# Binding a ketohydroxyglutarate aldolase: the D37 loop and its neighboring strands

## The site and the starting binder

D37 is the residue to find first on this target: an acidic side chain in a loop, next in sequence to M36, A38 and I39. On one side of it lie the strand residues Q33, Q34 and M36. Elsewhere in the site, a strand running through Q67, F69 and L71 offers its backbone for pairing. The target is ketohydroxyglutarate aldolase from Cyanophyceae, possibly a single domain of it.

Target sequence: MAKVNLTVSVADSHLDRILDVAEGLRAAGLQVQQIMDAIGVIIGTCEAEQVGALSQVAGVAHIEKAQGFQLQPPDSPIQ

The binder is an 81-residue miniprotein whose strands lie along those of the target, with a helix reaching F69 and L71.

Starting binder sequence: DRPYTTWQAVANADGNRITAVMNFNDDTGEAFGLFTSKRGTYIASATAPNDEEAMDMMDDALRRIFPELRDFDFEWERIRR

The two are predicted to dock like this:
């Protein structure tokens, strides 16, 4: 599958409505993974073909591709 | 609305500033990191039993991605909303 990891910077005009921006991004095809409202960033994935549509969502300042990592759990017997 | 505690660490090495931000959910143990620098943007996901172990996992990831930070002592600070 040609999914891409994206960071979406929210415009200053929409920082107080970041959840609305996230809903617009979901409607345009972004699977939202995290909303980092303290820094005005929404993180998610989409099909590579959908990236262009995301840039047109109200409140998006810019979109940047990111390299994603799934980190290993600590090597300990934690329940 | 926002079940995460957000933490930030900033590092400088060789004129390269790296900003690391981590969201951690105390209820689920889910951690999510965003590492930004002029060399690229990286996201990391983890599951950890507490924020301190999540930070250790993020520290390890940062040192692997940015080898110039291998001796850097990251200081994570909670960000206010």
């Amino acid at each position: 599958m040609a999914k891409v990891n994206l960071t979406v910077s929210v415009a200053d005009s929409h920082l107080d409505r970041i959840l609305d921006v996230a809903e617009g991004l979901r409607a345009a095809g972004l699977q939202v993974q995290q909303i980092m409202d303290a820094i005005g960033v929404i993180i998610g994935t989409c099909e590579a073909e959908q990236v262009g549509a995301l840039s047109q969502v109200a409140g998006v300042a810019h979109i940047e591709k990111a390299q994603g990592f799934q980190l290993q759990p600590p090597d300990s017997p934690i329940q | 609305d926002r079940p995460y505690t957000t933490w930030q660490a900033v590092a400088n090495a060789d004129g390269n500033r790296i900003t690391a931000v981590m969201n951690f959910n105390d209820d689920t143990g889910e951690a999510f990191g965003l590492f930004t620098s002029k060399r690229g943007t990286y996201i990391a996901s983890a599951t950890a039993p507490n924020d301190e172990e999540a930070m250790d996992m993020m520290d390890d990831a940062l040192r692997r991605i940015f080898p110039e930070l291998r001796d850097f002592d990251f200081e994570w600070e909670r960000i206010r909303r």

Nothing here was measured at the bench: the structures, and every effect on binding, are computed predictions. Each design below is compared with the baseline, meaning the best design so far.

## The central strands

The first design makes three changes in the binder: F to I at position 32, L to F at position 34 and A to E at position 44. In the baseline, F32 touches the target's Q33, Q34 and I43, L34 sits against M36, V41 and I43, and A44 meets L71. Would this variant outcompete the baseline for the target?

No, it would plausibly lose, and by a wide predicted margin, so the baseline stands. F34 reaches more residues than L34 did, adding T7 and I39, while I32 gives up I43. E44 lies against F69 and L71, and a charge beside two hydrophobic side chains may be part of the trouble.

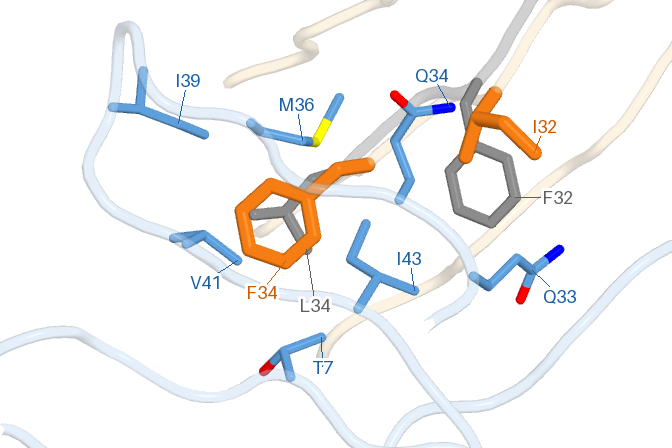
Close-up of F to I at position 32 and L to F at position 34, with the old side chains in gray, the new ones in orange and target residues including Q34, M36 and I43 in blue. These views use one predicted model apiece and draw its polar contacts as dashes; the text follows the consensus of the predictions, so the two can differ.

Next come L to Y at position 34 and I to R at position 43. Binder I43 touches the target's N5, I43 and G68, and its backbone pairs with Q67 and F69. Suppose both changes were present: would this become a poorer binder of the target?

Yes, a much poorer one by prediction, and the baseline is kept. R43 preserves the backbone pairing and gains an H-bond to the backbone of L6, yet it puts a positive charge where a hydrophobic side chain had been. That is a likely cost, though Y34 could share the blame.

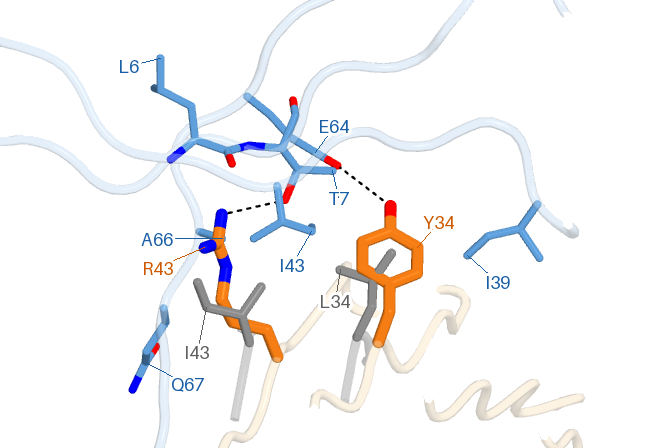
Close-up of L to Y at position 34 and I to R at position 43, with target residues including T7, I43 and A66.

Position 43 changes again, now I to Y, together with A to Q at position 44 and M to Q at position 57. M57, on the helix, rests against L71, Q72 and P73. Could these changes give the binder a tighter hold on the target?

No, a far looser hold is predicted, and the baseline does not move. Y43 finds an H-bond to N5 but loses the backbone pairing with Q67 and F69, which probably hurts. Q44 only grazes F69, and Q57 has no lasting contact with the target.

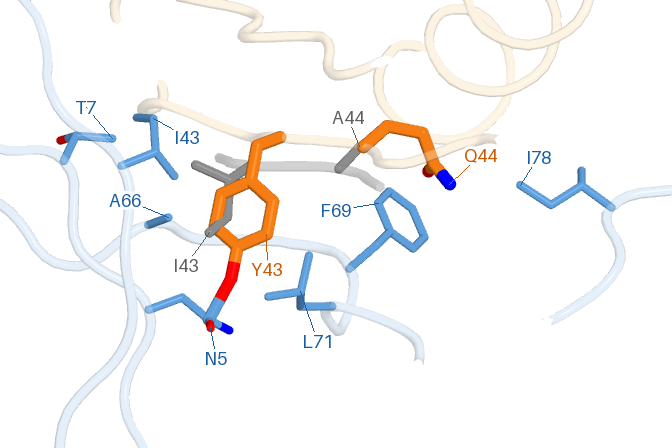
Close-up of I to Y at position 43 and A to Q at position 44, with target residues including N5, A66 and F69.

The next design pairs L to E at position 34 with M to Q at position 57. L34 still faces M36, V41 and I43, and M57 still covers L71, Q72 and P73. What is the expected binding outcome relative to the baseline?

It is likely impaired, clearly though not drastically, so neither change is carried forward. E34 has only faint contact with its hydrophobic neighbors, and Q57 is just as tenuous at L71 and Q72. A charged side chain among M36, I39, V41 and I43 is a plausible reason, but the two changes are not separated.

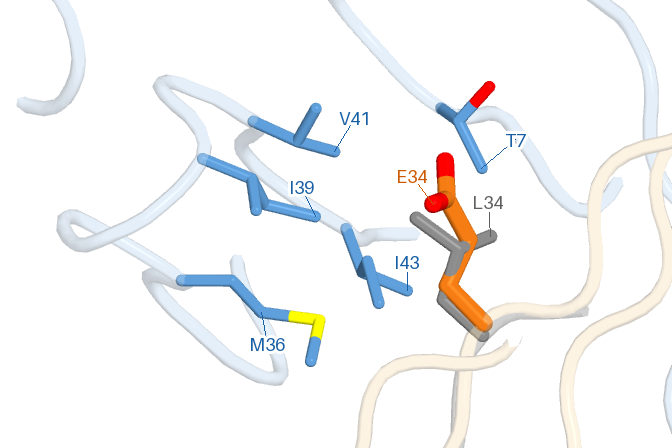
Close-up of L to E at position 34, with target residues T7, M36, I39, V41 and I43.

## The Q34 and D37 corner

Here R becomes L at position 2, N becomes D at position 12 and F becomes I at position 32. R2 has only a slight contact with D37, N12 has none that lasts, and F32 spans Q33, Q34 and I43. Would this variant outcompete the baseline?

Plausibly not; the two look evenly matched by prediction, and the baseline stays. L2 settles against I35 and D37, while the smaller I32 keeps only Q34. Binder I43 also trades N5 and G68 for T7. Gains and losses may simply cancel.

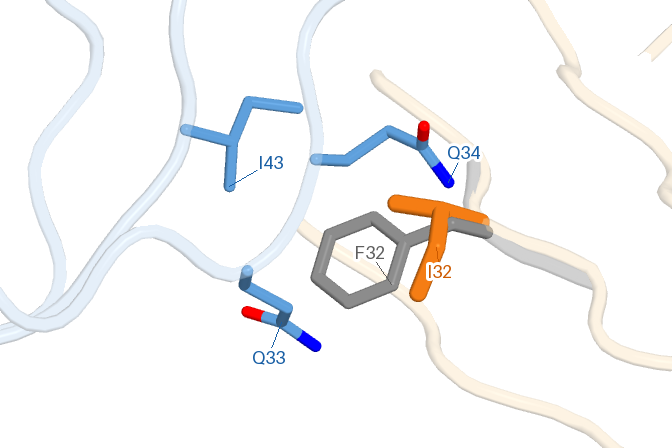
Close-up of F to I at position 32, with target residues Q33, Q34 and I43.

Now R becomes Y at position 2 and N becomes T at position 23. R2 is still only brushing D37, whereas N23 has an H-bond to Q34 and touches M36. With both changes present, would this be a poorer binder?

No, a better one by prediction, and it becomes the new baseline, carrying Y2 and T23. Y2 makes firmer contact with D37, and T23 keeps the H-bond to Q34. Nearby, Y4 gains H-bonds to D37 and to the backbone of I35. The larger contact at D37 may help, but the two changes arrive together.

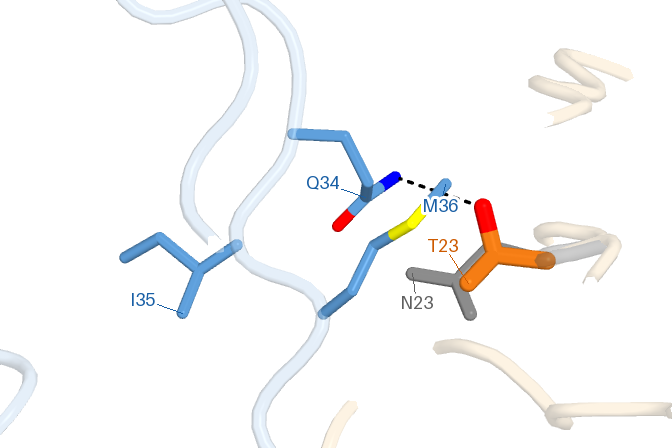
Close-up of N to T at position 23, with target residues Q34, I35 and M36.

Two changes follow: F to R at position 32, where F32 meets Q33, Q34 and I43, and I to F at position 65, where I65 lies on F69. Could they tighten the binder's hold?

No, a looser hold is predicted, and the baseline remains. R32 keeps Q34 and I43 but drops Q33, and F65 still covers F69. Replacing an aromatic ring with a charge beside I43 is a reasonable suspect.

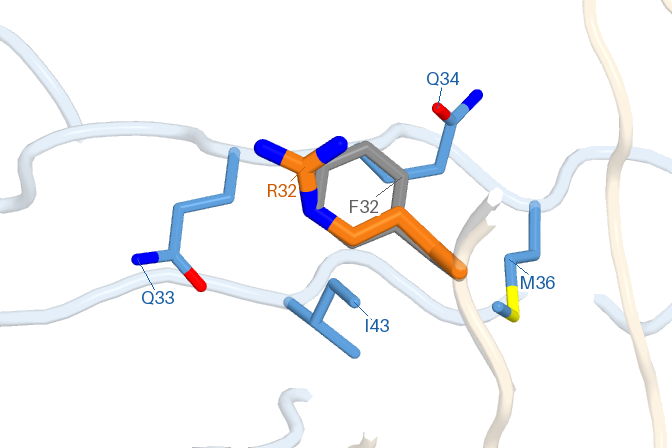
Close-up of F to R at position 32, with target residues Q33, Q34, M36 and I43.

This design combines F to I at position 32, T to A at position 41 and S to N at position 45. T41 has an H-bond to E64, contact with A66 and backbone pairing with Q67. S45 pairs with F69 and L71 through its backbone and has a further H-bond to the backbone of F69. How should binding compare with the baseline?

It is likely comparable, so the baseline is unchanged. A41 loses the H-bond but still touches E64 and A66 and keeps the pairing. N45 gains an H-bond to Q33, which may offset that loss.

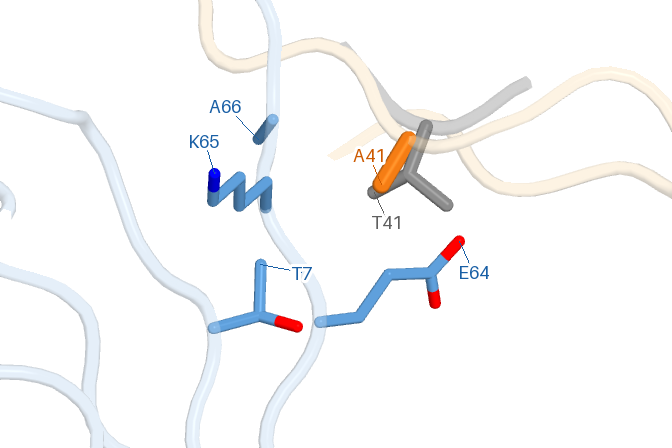
Close-up of T to A at position 41, with target residues T7, E64, K65 and A66.

Consider Y to R at position 2, where Y2 rests on D37, with F to Y at position 32, where F32 touches Q33, Q34 and I43. Would this variant outcompete the baseline?

Plausibly not; the predictions put them level, and the baseline holds. R2 forms a salt bridge with D37 and also reaches L19, while Y32 keeps all three of the old contacts. Opposite charges suit each other at D37, but apparently without a net gain over Y2 here.

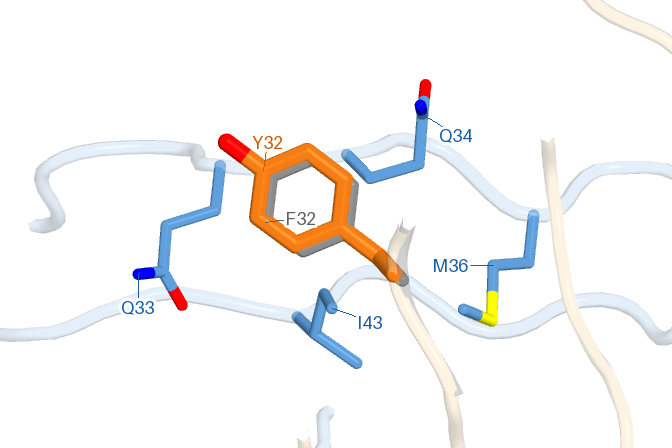
Close-up of F to Y at position 32, with target residues Q33, Q34, M36 and I43.

Three changes now fall close together: Y to M at position 2, Y to S at position 4 and V to K at position 21. Y2 lies on D37, Y4 touches Q34 and has H-bonds to D37 and the backbone of I35, and V21 covers I39. Would these make a poorer binder?

Yes, a far poorer one is predicted, and the baseline is retained. M2 finds no stable partner, S4 makes only slight contact with Q34, and K21 still meets I39. S is much smaller than Y, so the lost reach at position 4 may matter, alongside the other two changes.

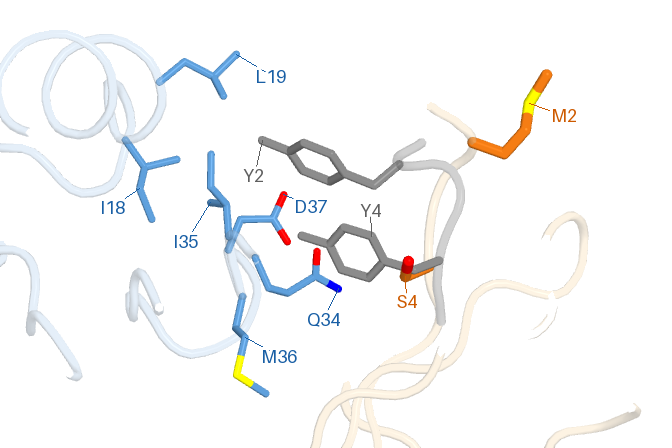
Close-up of Y to M at position 2 and Y to S at position 4, with target residues including Q34, I35 and D37.

## The F69 to L71 strand and the helix

The next design has A to P at position 44, A to V at position 46 and I to V at position 65. Both alanines touch L71, and I65 touches F69. Could this give a tighter hold?

No, the hold is predicted to be much looser, and the baseline stands. The new side chains keep their old partners, with P44 adding F69 and V46 adding Q72. Y4, however, loses its H-bonds to D37 and the backbone of I35. P fits poorly within a strand, which may explain some of this.

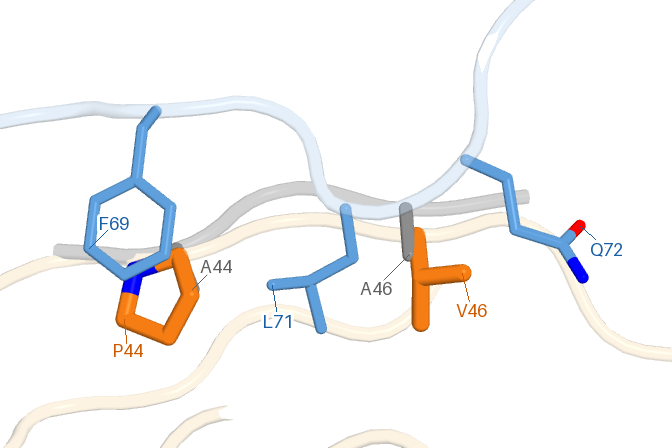
Close-up of A to P at position 44 and A to V at position 46, with target residues F69, L71 and Q72.

Here F becomes Q at position 32, A becomes L at position 46 and A becomes R at position 61. F32 spans Q33, Q34 and I43, while A46 and the helix residue A61 both meet L71. What binding is expected relative to the baseline?

It is likely impaired, and severely, so nothing is carried forward. Q32 retains only Q34, L46 stays on L71, and R61 lies against F69 and L71. A positive charge beside that hydrophobic pair is one plausible cost among three changes.

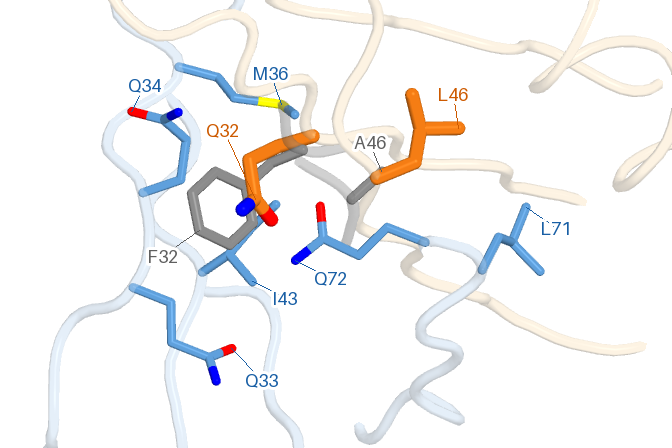
Close-up of F to Q at position 32 and A to L at position 46, with target residues including Q34, I43 and L71.

Now T becomes D at position 23, S becomes N at position 45 and A becomes L at position 61. T23 has an H-bond to Q34 and touches M36, S45 pairs with F69 and L71, and A61 meets L71. Would this variant outcompete the baseline?

Yes, plausibly it would, and it becomes the new baseline with D23, N45 and L61. D23 keeps the H-bond to Q34, N45 keeps the pairing and adds an H-bond to Q70, and L61 covers F69 as well as L71. A larger hydrophobic side chain suits that last spot, though the gain cannot be assigned to one change.

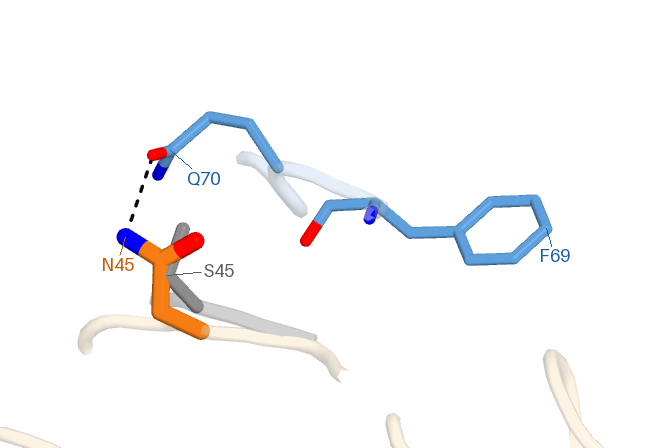
Close-up of S to N at position 45, with target residues F69 and Q70.

The following design has V to I at position 21, N to D at position 45 and I to F at position 79. V21 touches M36 and I39, N45 has its H-bond to Q70, and I79 only skims A38 and I39. Would this be a poorer binder?

Yes, a poorer one by prediction, so the baseline stays. I21 keeps both neighbors, and F79 makes fuller contact with A38 and I39. D45 keeps the backbone pairing but loses the H-bond to Q70, a likely contributor.

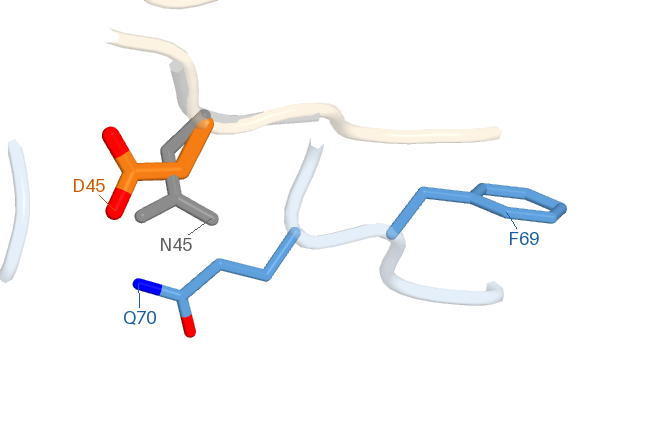
Close-up of N to D at position 45, with target residues F69 and Q70.

## The R81 loop and the strand edges

These changes are F to L at position 32, T to R at position 41 and R to E at position 81. F32 now touches Q34, and T41 meets E64 and A66. R81 has a salt bridge with D37, H-bonds to the backbone of L15 and D37, and contact with L15 and A38. Could the changes tighten the hold?

No, a much looser hold is predicted, and the baseline is kept. L32 reaches Q34, M36 and I43, and R41 gains a salt bridge with E64 and an H-bond to T7. E81 loses every contact, and its negative charge would be expected to repel D37, which may outweigh those gains.

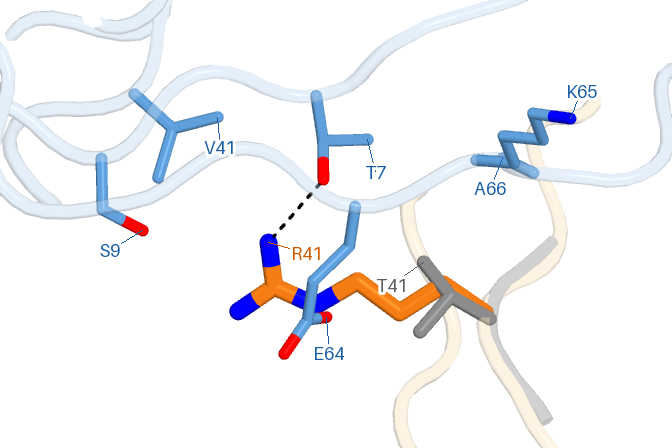
Close-up of T to R at position 41, with target residues including T7, E64 and A66.

Position 81 changes again, R to L, with F to W at position 32 and L to H at position 61. R81 holds D37 and L15, F32 touches Q34, and L61 covers F69 and L71. What is the expected outcome against the baseline?

It is likely impaired by a wide margin, and the baseline is unchanged. W32 touches Q33 and Q34, and H61 still meets F69 and L71, but L81 has no lasting contact. An uncharged side chain cannot replace the salt bridge with D37, a probable part of the loss.

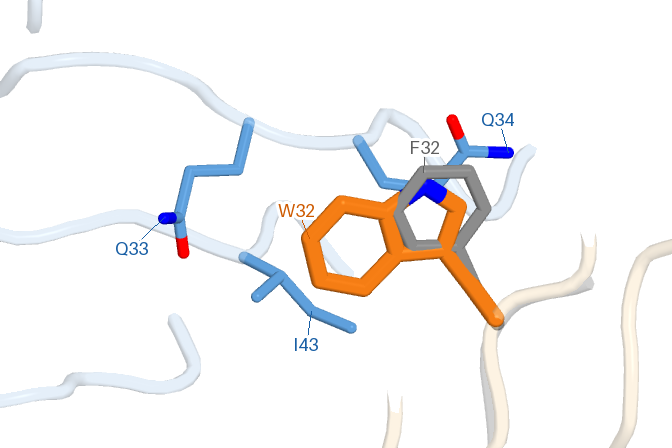
Close-up of F to W at position 32, with target residues Q33, Q34 and I43.

A milder version of that position follows: R to K at position 81, with D to N at position 23 and I to V at position 79. D23 has its H-bond to Q34 and touches M36, I79 only skims A38 and I39, and R81 keeps its links to L15, A38 and D37. Would this variant outcompete the baseline?

No, plausibly it would lose, and the baseline stays in place. N23 keeps the H-bond to Q34, and V79 has slight contact with A38. K81 touches only A38, so keeping the positive charge does not preserve the links to D37, which may be the main cost.

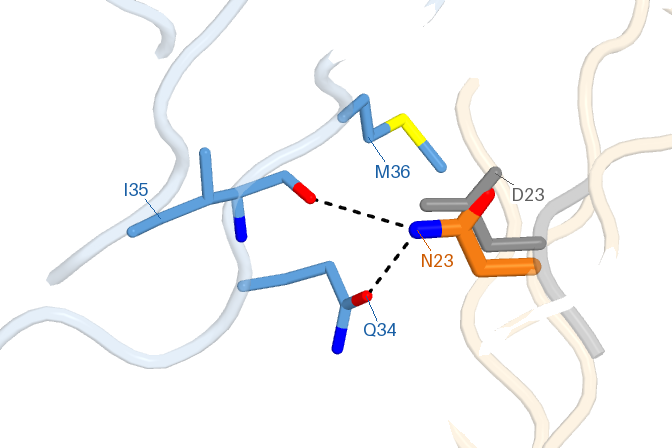
Close-up of D to N at position 23, with target residues Q34, I35 and M36.

Two quiet-looking changes come next: Y to F at position 42, where Y42 lies on Q67 and F69, and L to I at position 61, where L61 lies on F69 and L71. Would they make a poorer binder?

Yes, a poorer one is predicted, and neither is adopted. Both new side chains keep the same target partners. N45 loses its H-bond to Q70, but otherwise the contacts do not explain the result.

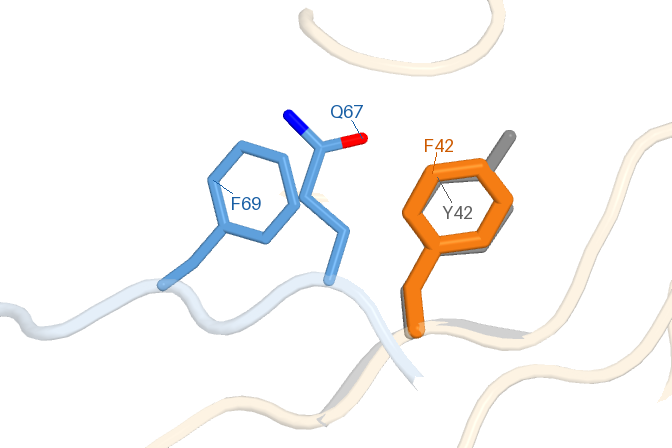
Close-up of Y to F at position 42, with target residues Q67 and F69.

The last design has F to I at position 32, N to E at position 45 and I to L at position 79. F32 touches Q34, N45 has its H-bond to Q70, and I79 has slight contact with A38 and I39. Could it hold the target more tightly?

No, a looser hold is predicted, so the baseline remains. I32 keeps Q34, and L79 only grazes I39. E45 forms an H-bond to Q33 in place of the one to Q70, and R81 loses its H-bond to the backbone of D37. The longer, charged side chain at position 45 may be a poor trade for N.

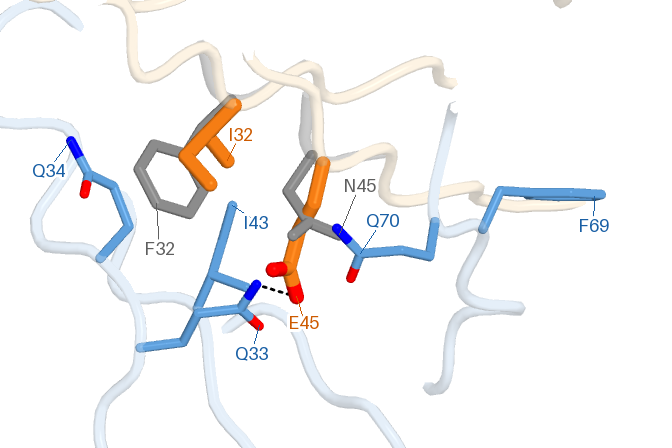
Close-up of F to I at position 32 and N to E at position 45, with target residues including Q33, Q34 and Q70.

## The best design

The best design overall is therefore the one that brought in D23, N45 and L61 on top of Y2. Its binding is predicted to be far better than that of the starting binder.

Final binder sequence: DYPYTTWQAVANADGNRITAVMDFNDDTGEAFGLFTSKRGTYIANATAPNDEEAMDMMDDLLRRIFPELRDFDFEWERIRR

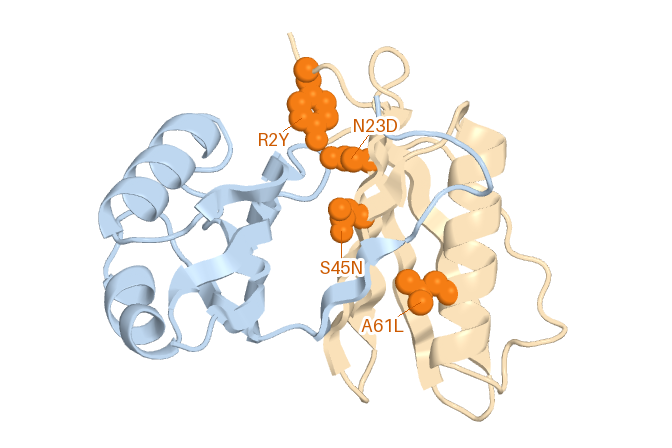
The whole final complex, with the target in pale blue, the binder in pale orange and the side chains that differ from the start as orange spheres.

## What this target wants from a binder

The predictions favor hydrophobic side chains at the center. L34 faces M36 and V41, and I43 adds backbone pairing with Q67 and F69; every replacement tried at either position appears in a losing design, always with company. On the helix side, M57 and L61 suit L71, with L61 also covering F69. Polar or charged replacements there appear only in losing designs, and so does I at position 61.

Around Q34 and D37, the predictions favor Y at positions 2 and 4, a side chain at position 23 that can form an H-bond to Q34, and R at position 81 for D37. R at position 2 looks about as good as Y in the one design that tries it. E, L and K at position 81 all accompany losses, so charge alone seems insufficient. At position 45, N is favored over D or E, probably for its link to Q70.

Position 32 is harder to read. F is the safe choice, and I or Y can sit in designs that hold level, while W, L, Q and R appear only in losing ones. The main things to avoid are charges against the hydrophobic patches, P in the paired strand, and any change that gives up the R81 links to D37. Because most changes were tested in groups, these are leanings to test one at a time.